Our target was acetylglutamate kinase from Koribacter versatilis.

Target sequence: MKIVLKIGGAALENKDLVGQFCTTVASLAKDGHHVLVVHGGGAALSRTLKELGIEPKFLNGLRVTDARTRDVALMVLGGLLNKQLAAAIGAVGQPAIGLCGSDLHLCVARKKPLAEDLGFVGEIASVNEEAIAHLWANNAVPVVASLAQGADGEFYNINADEMASALAAACIADTLIFLTDVPGVKDANGDVLNRLGLDRIESLIANGIVSGGMLPKLEACKRALQAGVGSVRILPATKAEALPSLFESPIAFGTELVATV

Starting binder, an 88-residue minibinder: RRRRSSRRRRRRRRRRREEIRRIIRRFRRIIKFRRRSSDSRSIELINENIERLRKLMRRAIRDGDDDNVEELRELIRELFELLRRRSR

Every structure and every effect described here came from a computer model's assessment of the interface, not from measurement.

We began with isoleucine 30 to valine. Swapped into the starting binder, this mutation did not appreciably alter predicted binding. Ile30, on the binder's first helix, rested against the target's Gln226, and valine, one carbon shorter, still reached it. The binder's Arg52 lost its contact with the target's Ala227, at no evident cost. We kept the starting sequence.

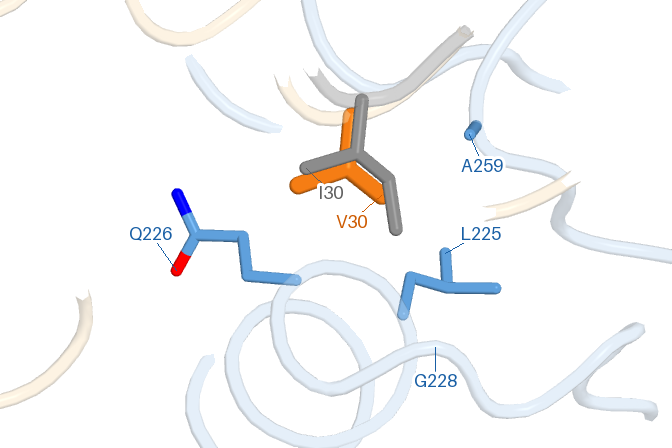
Isoleucine 30 to valine near the target's Leu225, Gln226, Gly228 and Ala259, with the old side chain in gray, the new one in orange and target residues in blue, as in all the close-ups. Only one of the repeated predictions is pictured each time, with dashes for its possible hydrogen bonds; the description keeps to bonds found in a majority of the models.

The next design combined arginine 26 to alanine, arginine 41 to asparagine and lysine 55 to methionine. Predicted affinity fell sharply relative to the starting binder, and the model could no longer place the binder reliably. Arg26, on the first helix, had formed a salt bridge with the target's Asp174, hydrogen-bonded to the backbone of its Ala173 and Gly228, and lain against its Gly230. Alanine's methyl group could supply none of those polar interactions. On the second helix, methionine gave up the charge that had paired Lys55 with the target's Glu129, while asparagine removed a positive charge near the target's Arg223. Losing Arg26 was a plausible cause, but the three effects could not be separated.

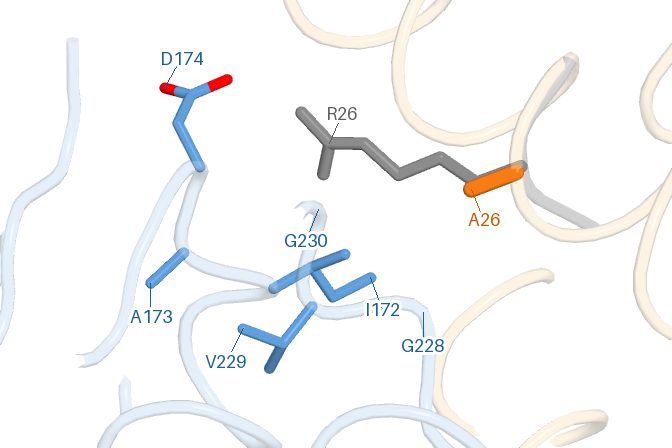
Arginine 26 to alanine, laid onto the earlier design's pose, with the target's Ile172 to Asp174 and Gly228 to Gly230.

Then came arginine 34 to phenylalanine. The modeled complex suggested that it tightened binding compared with the starting binder. Arg34, on the first helix, had only grazed the target's Gln226, whereas the phenyl ring settled against it. The binder's Lys55 stopped packing against the target's Glu129 but kept the salt bridge. The gain might have come from covering the glutamine, from removing a charge from a very positive helix, or from both. This became the best design so far.

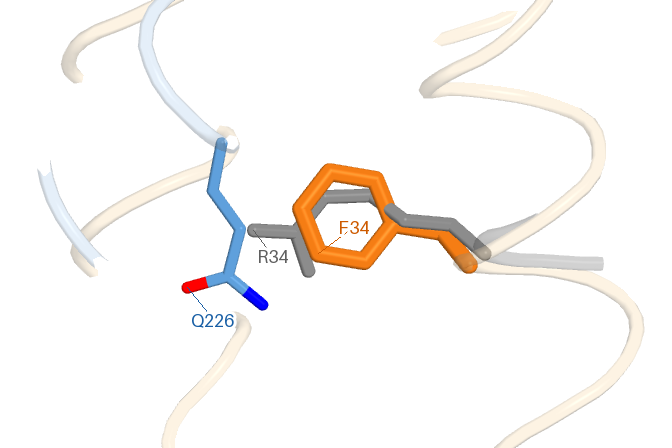
Arginine 34 to phenylalanine beside the target's Gln226.

On that background came arginine 26 to glutamate, phenylalanine 33 to methionine and phenylalanine 34 to leucine. Taken together, they appeared in the model to disfavor binding strongly, and no dependable binding mode emerged. In the old arrangement, glutamate would have faced the target's negative Asp174, with no way to donate hydrogen bonds to the nearby backbone. The design also removed the ring of Phe33 from the target's Leu198, Asp199 and Glu202, and that of Phe34 from its Gln226. Any of these might have contributed, and none was kept.

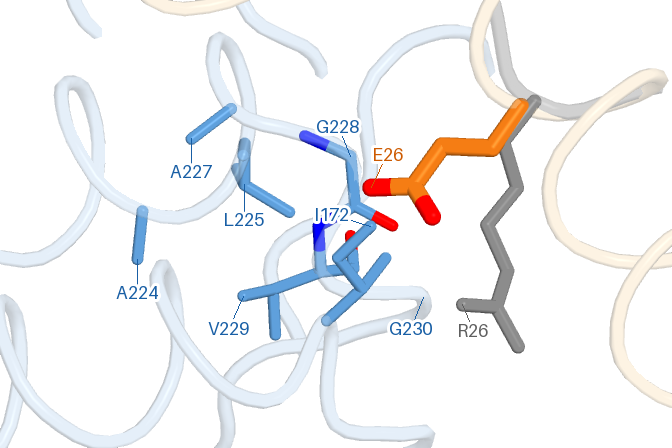
Arginine 26 to glutamate, laid onto the earlier design's pose, with the target's Ile172, Ala224, Leu225 and Ala227 to Gly230.

Another design carried arginine 22 to leucine, arginine 26 to histidine and phenylalanine 34 to leucine. Introduced into the best design so far, these severely impaired predicted binding, again leaving the binder's position uncertain. Arg22 and Arg26, a helical turn apart, had both formed salt bridges with the target's Asp174. Leucine is uncharged and histidine is short and usually neutral, so the aspartate probably lost its partners. The share due to leucine at position 34 remained unknown.

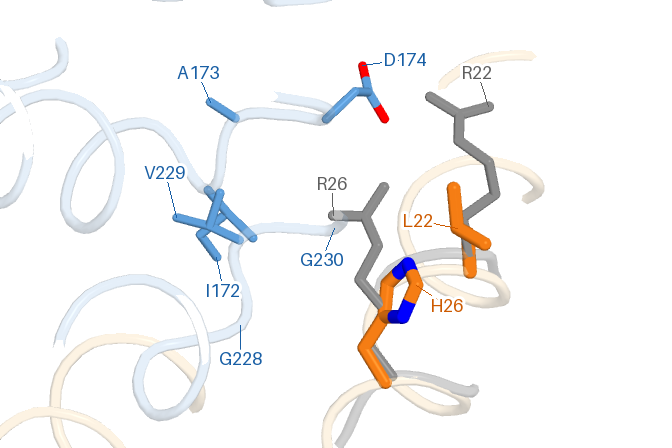
Arginine 26 to histidine and arginine 22 to leucine, with the target's Ile172 to Asp174 and Gly228 to Gly230.

We then had leucine 45 to isoleucine, arginine 62 to isoleucine and serine 87 to leucine. Computed affinity increased over the best design so far. Leu45, on the second helix, had packed against the target's Gln226, and isoleucine, which branches closer to the backbone, touched Ala227 as well. Position 62 on the same helix and position 87 on the third made no lasting contact with the target before or after. A snugger fit at 45 was the visible explanation, but the other two mutations might have acted through the binder's own fold. All three were carried forward with Phe34 as the new best design so far.

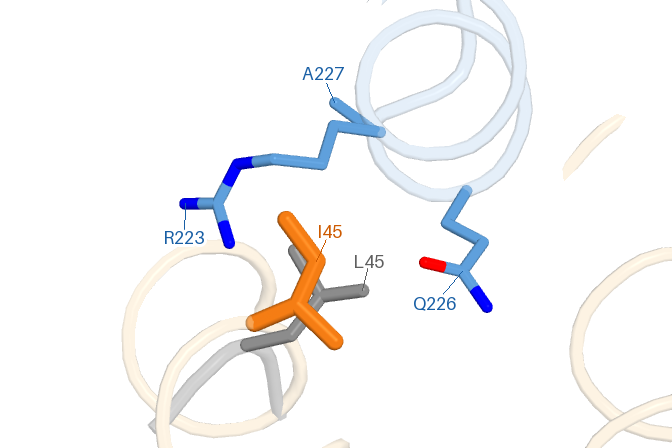
Leucine 45 to isoleucine, with the target's Arg223, Gln226 and Ala227.

For arginine 7 to serine, the modeled complex suggested essentially unchanged binding. This position lay early in the first helix, and neither side chain engaged the target consistently, so there was apparently little to gain or lose. Arg7 stayed.

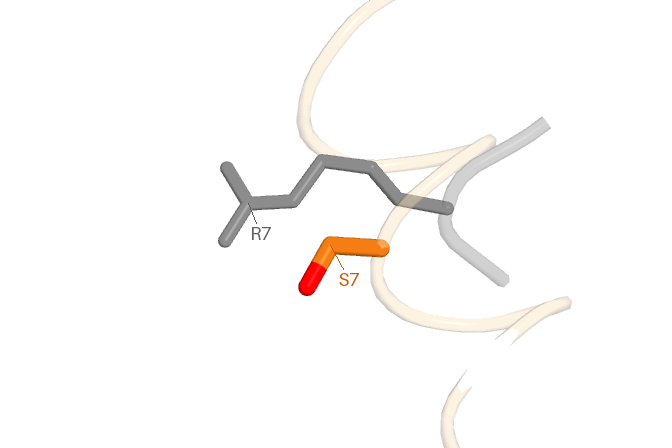
Arginine 7 to serine, with no target residue close enough to be drawn.

Taken on its own, phenylalanine 33 to tryptophan appeared neutral for predicted binding. Phenylalanine had lain against the target's Leu198, Asp199 and Glu202. Tryptophan kept the packing with Leu198 and Glu202, reached Gln226, and hydrogen-bonded to Asp199, as its ring NH allows. The site evidently had room for a larger aromatic group, but the added contacts brought no clear advantage, and we retained phenylalanine.

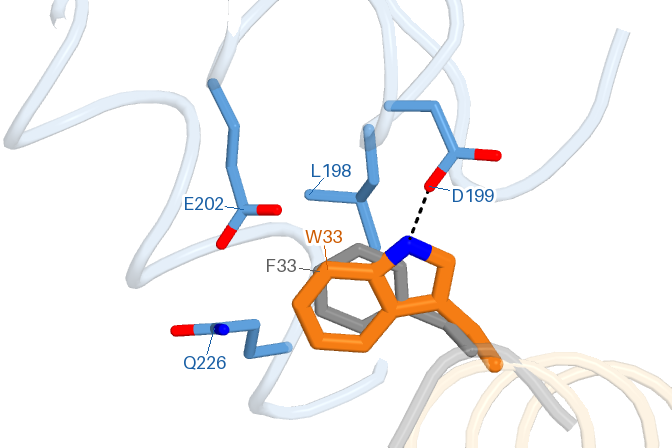
Phenylalanine 33 to tryptophan, with the target's Leu198, Asp199, Glu202 and Gln226.

Swapping phenylalanine 34 to methionine in the best design so far also left predicted binding about the same. Methionine only brushed the target's Gln226, much as the original arginine had. So the ring's packing seemed dispensable, and the earlier gain may have owed more to replacing arginine with an uncharged, hydrophobic residue. Phe34 remained.

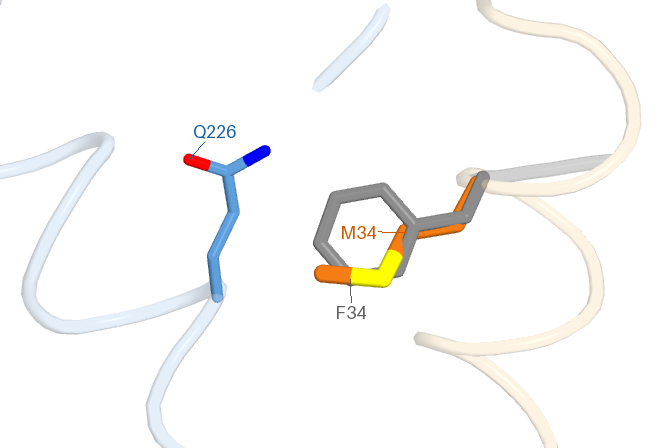
Phenylalanine 34 to methionine beside the target's Gln226.

Next were arginine 26 to histidine, arginine 29 to proline and arginine 41 to leucine. Expected affinity dropped far below that of the best design so far. Histidine still touched the target's Gly230, but the salt bridge to Asp174 and the backbone hydrogen bonds were gone. Proline kept position 29's contact with the target's Thr260 and added Ala259. Leucine removed a positive charge near the target's Lys222 and leaned on its Gln226.

Elsewhere, the binder's Arg36 lost its salt bridge to the target's Asp199, its Ile45 left the target's Ala227, and its Arg15 found the target's Gly32 and His34, hinting at a shifted binder. Suspicion again fell on the loss of Arg26, although proline can also disturb a helix.

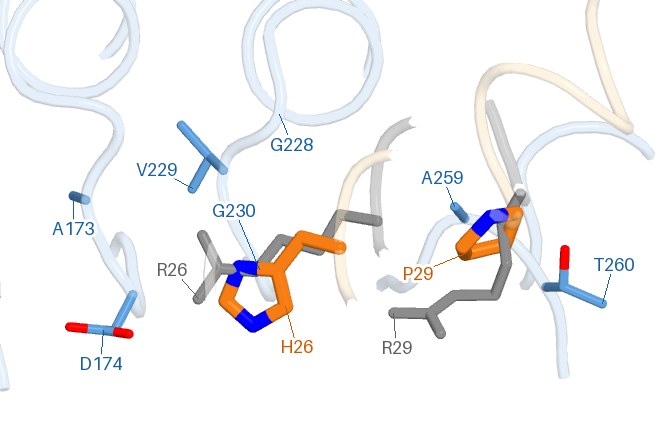
Arginine 26 to histidine and arginine 29 to proline, with the target's Ala173, Asp174, Gly228 to Gly230, Ala259 and Thr260.

The following design joined isoleucine 30 to valine, asparagine 49 to methionine and leucine 56 to glutamine. Its modeled complex suggested much looser binding than the best design so far. Valine still met the target's Gln226. On the second helix, however, Asn49 had hydrogen-bonded to the backbone of that glutamine, and methionine hardly made contact. Position 56 stayed against the target's Ile172, but now offered a polar amide to a hydrophobic side chain. The binder also lost the bond from Arg26 to the target's Gly228, and the contacts of Arg29 with the target's Thr260 and Ile45 with its Ala227. Since valine had been tolerated earlier, positions 49 and 56 were the likelier causes.

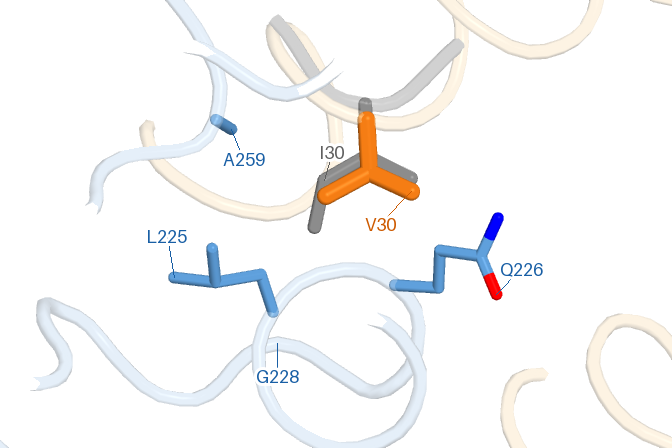
Isoleucine 30 to valine, with the target's Leu225, Gln226, Gly228 and Ala259.

By itself, arginine 29 to proline appeared to make no real difference to computed binding. Where arginine had touched the target's Thr260, the compact ring touched both Ala259 and Thr260. It was not adopted, but it suggested that the earlier loss in the design containing this proline came mainly from position 26 or 41.

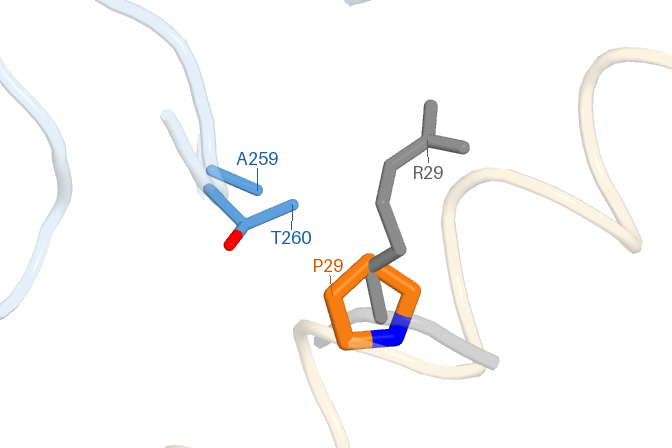
Arginine 29 to proline beside the target's Ala259 and Thr260.

Isoleucine 30 to valine then returned alone, this time in the best design so far, and did not noticeably alter predicted binding. Contact with the target's Gln226 persisted. The binder's Arg26 gained packing against the target's Asp174, and its Arg59 formed a salt bridge with the target's Glu130, without clear benefit. We kept isoleucine, with more reason to attribute the earlier drop to positions 49 and 56.

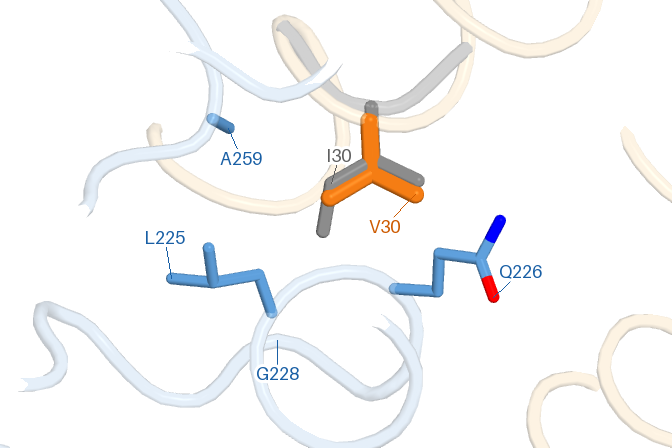
Isoleucine 30 to valine as a single mutation, near the target's Leu225, Gln226, Gly228 and Ala259.

With arginine 22 to tyrosine, isoleucine 30 to histidine and asparagine 49 to isoleucine, predicted affinity decreased greatly against the best design so far. Tyrosine gave up the salt bridge and scarcely reached the target's Asp174. Histidine hydrogen-bonded to the backbone of the target's Leu225 and pressed against its Gln226, Gly228 and Ala259. Isoleucine at 49 touched the target's Ala227 but could not replace the hydrogen bond to the Gln226 backbone. The binder's Arg29, Phe33 and Arg52 also lost packing with the target's Thr260, Asp199 and Ala227, respectively. The missing polar interactions, or crowding by histidine, might have explained the drop.

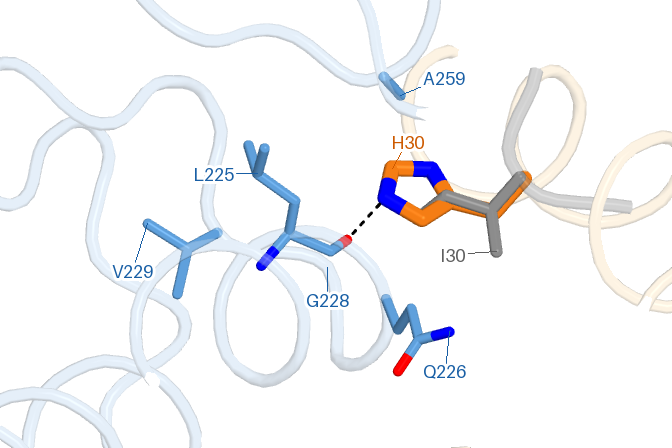
Isoleucine 30 to histidine, with the target's Leu225, Gln226, Gly228, Val229 and Ala259.

The model suggested that arginine 36 to lysine left binding roughly level with the best design so far. Arg36, late in the first helix, had formed a salt bridge with the target's Asp199, while lysine made no stable contact despite having the same charge. That bridge seemed to contribute little, as is common for exposed ion pairs. The mutation was not kept.

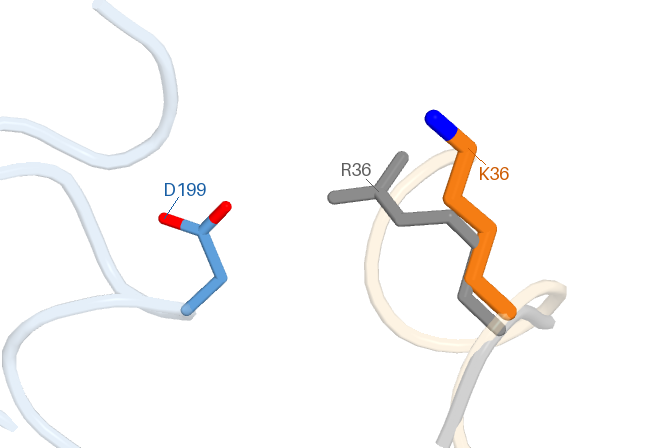
Arginine 36 to lysine near the target's Asp199.

Taken as a set, arginine 29 to glutamate, arginine 36 to histidine and lysine 55 to arginine appeared neutral for predicted binding. Glutamate replaced packing against the target's Thr260 with a hydrogen bond to it. Histidine lost the bridge to the target's Asp199, as lysine had. Arginine at 55 preserved the salt bridge with the target's Glu129 and added packing against it. These positions seemed accommodating, though offsetting effects were possible, and none of the mutations was retained.

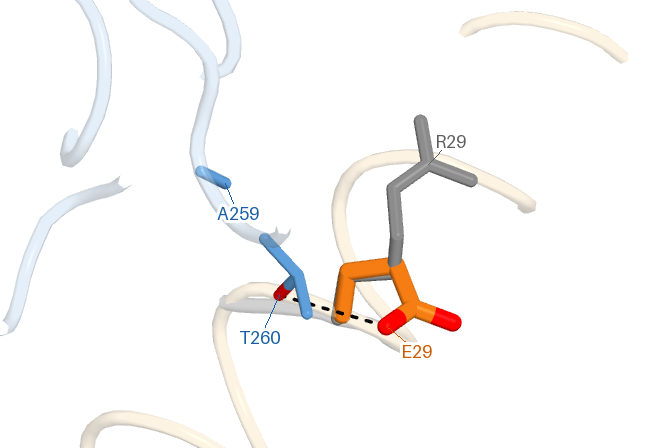
Arginine 29 to glutamate, with the target's Ala259 and Thr260.

The best design overall therefore carried arginine 34 to phenylalanine, leucine 45 to isoleucine, arginine 62 to isoleucine and serine 87 to leucine. It was predicted to bind far better than the starting binder, with a confidently modeled interface.

Final sequence: RRRRSSRRRRRRRRRRREEIRRIIRRFRRIIKFFRRSSDSRSIEIINENIERLRKLMRRAIIDGDDDNVEELRELIRELFELLRRRLR

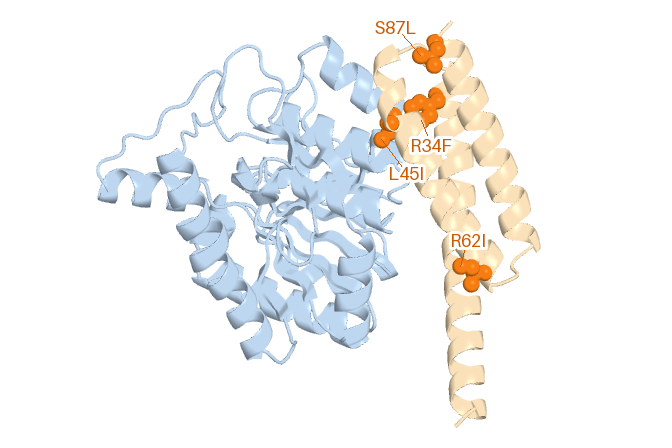
The whole final complex, with the target in pale blue, the binder in pale orange and the side chains that differ from the start as orange spheres.

So what did this target want? The predictions favored arginine at binder position 26, whose long, charged side chain reached both the target's Asp174 and the backbone of its Ala173 and Gly228. They also favored keeping Arg22 to pair with that aspartate, and Asn49 to hydrogen-bond to the target's Gln226 backbone. Every design that replaced one of these three fared far worse, although each carried other mutations too.

Around those polar contacts, the predictions favored hydrophobic side chains. Against the target's Gln226 and Ala227, that meant isoleucine or valine at 30, phenylalanine or methionine at 34, and isoleucine at 45, whose gain came together with Ile62 and Leu87. Either phenylalanine or tryptophan at 33 suited the target's Leu198 and Glu202, and Leu56 covered its Ile172. The binder's Glu19, Ile23, Phe27, Glu48 and Arg52 also lined the interface but were never varied, while positions 7, 29 and 36 tolerated change.

What the predictions argued against was arginine at 34 and, less certainly, giving up the polar side chains at 22, 26 and 49 or putting a polar one at 56. Extra contacts alone were no reason to expect tighter binding.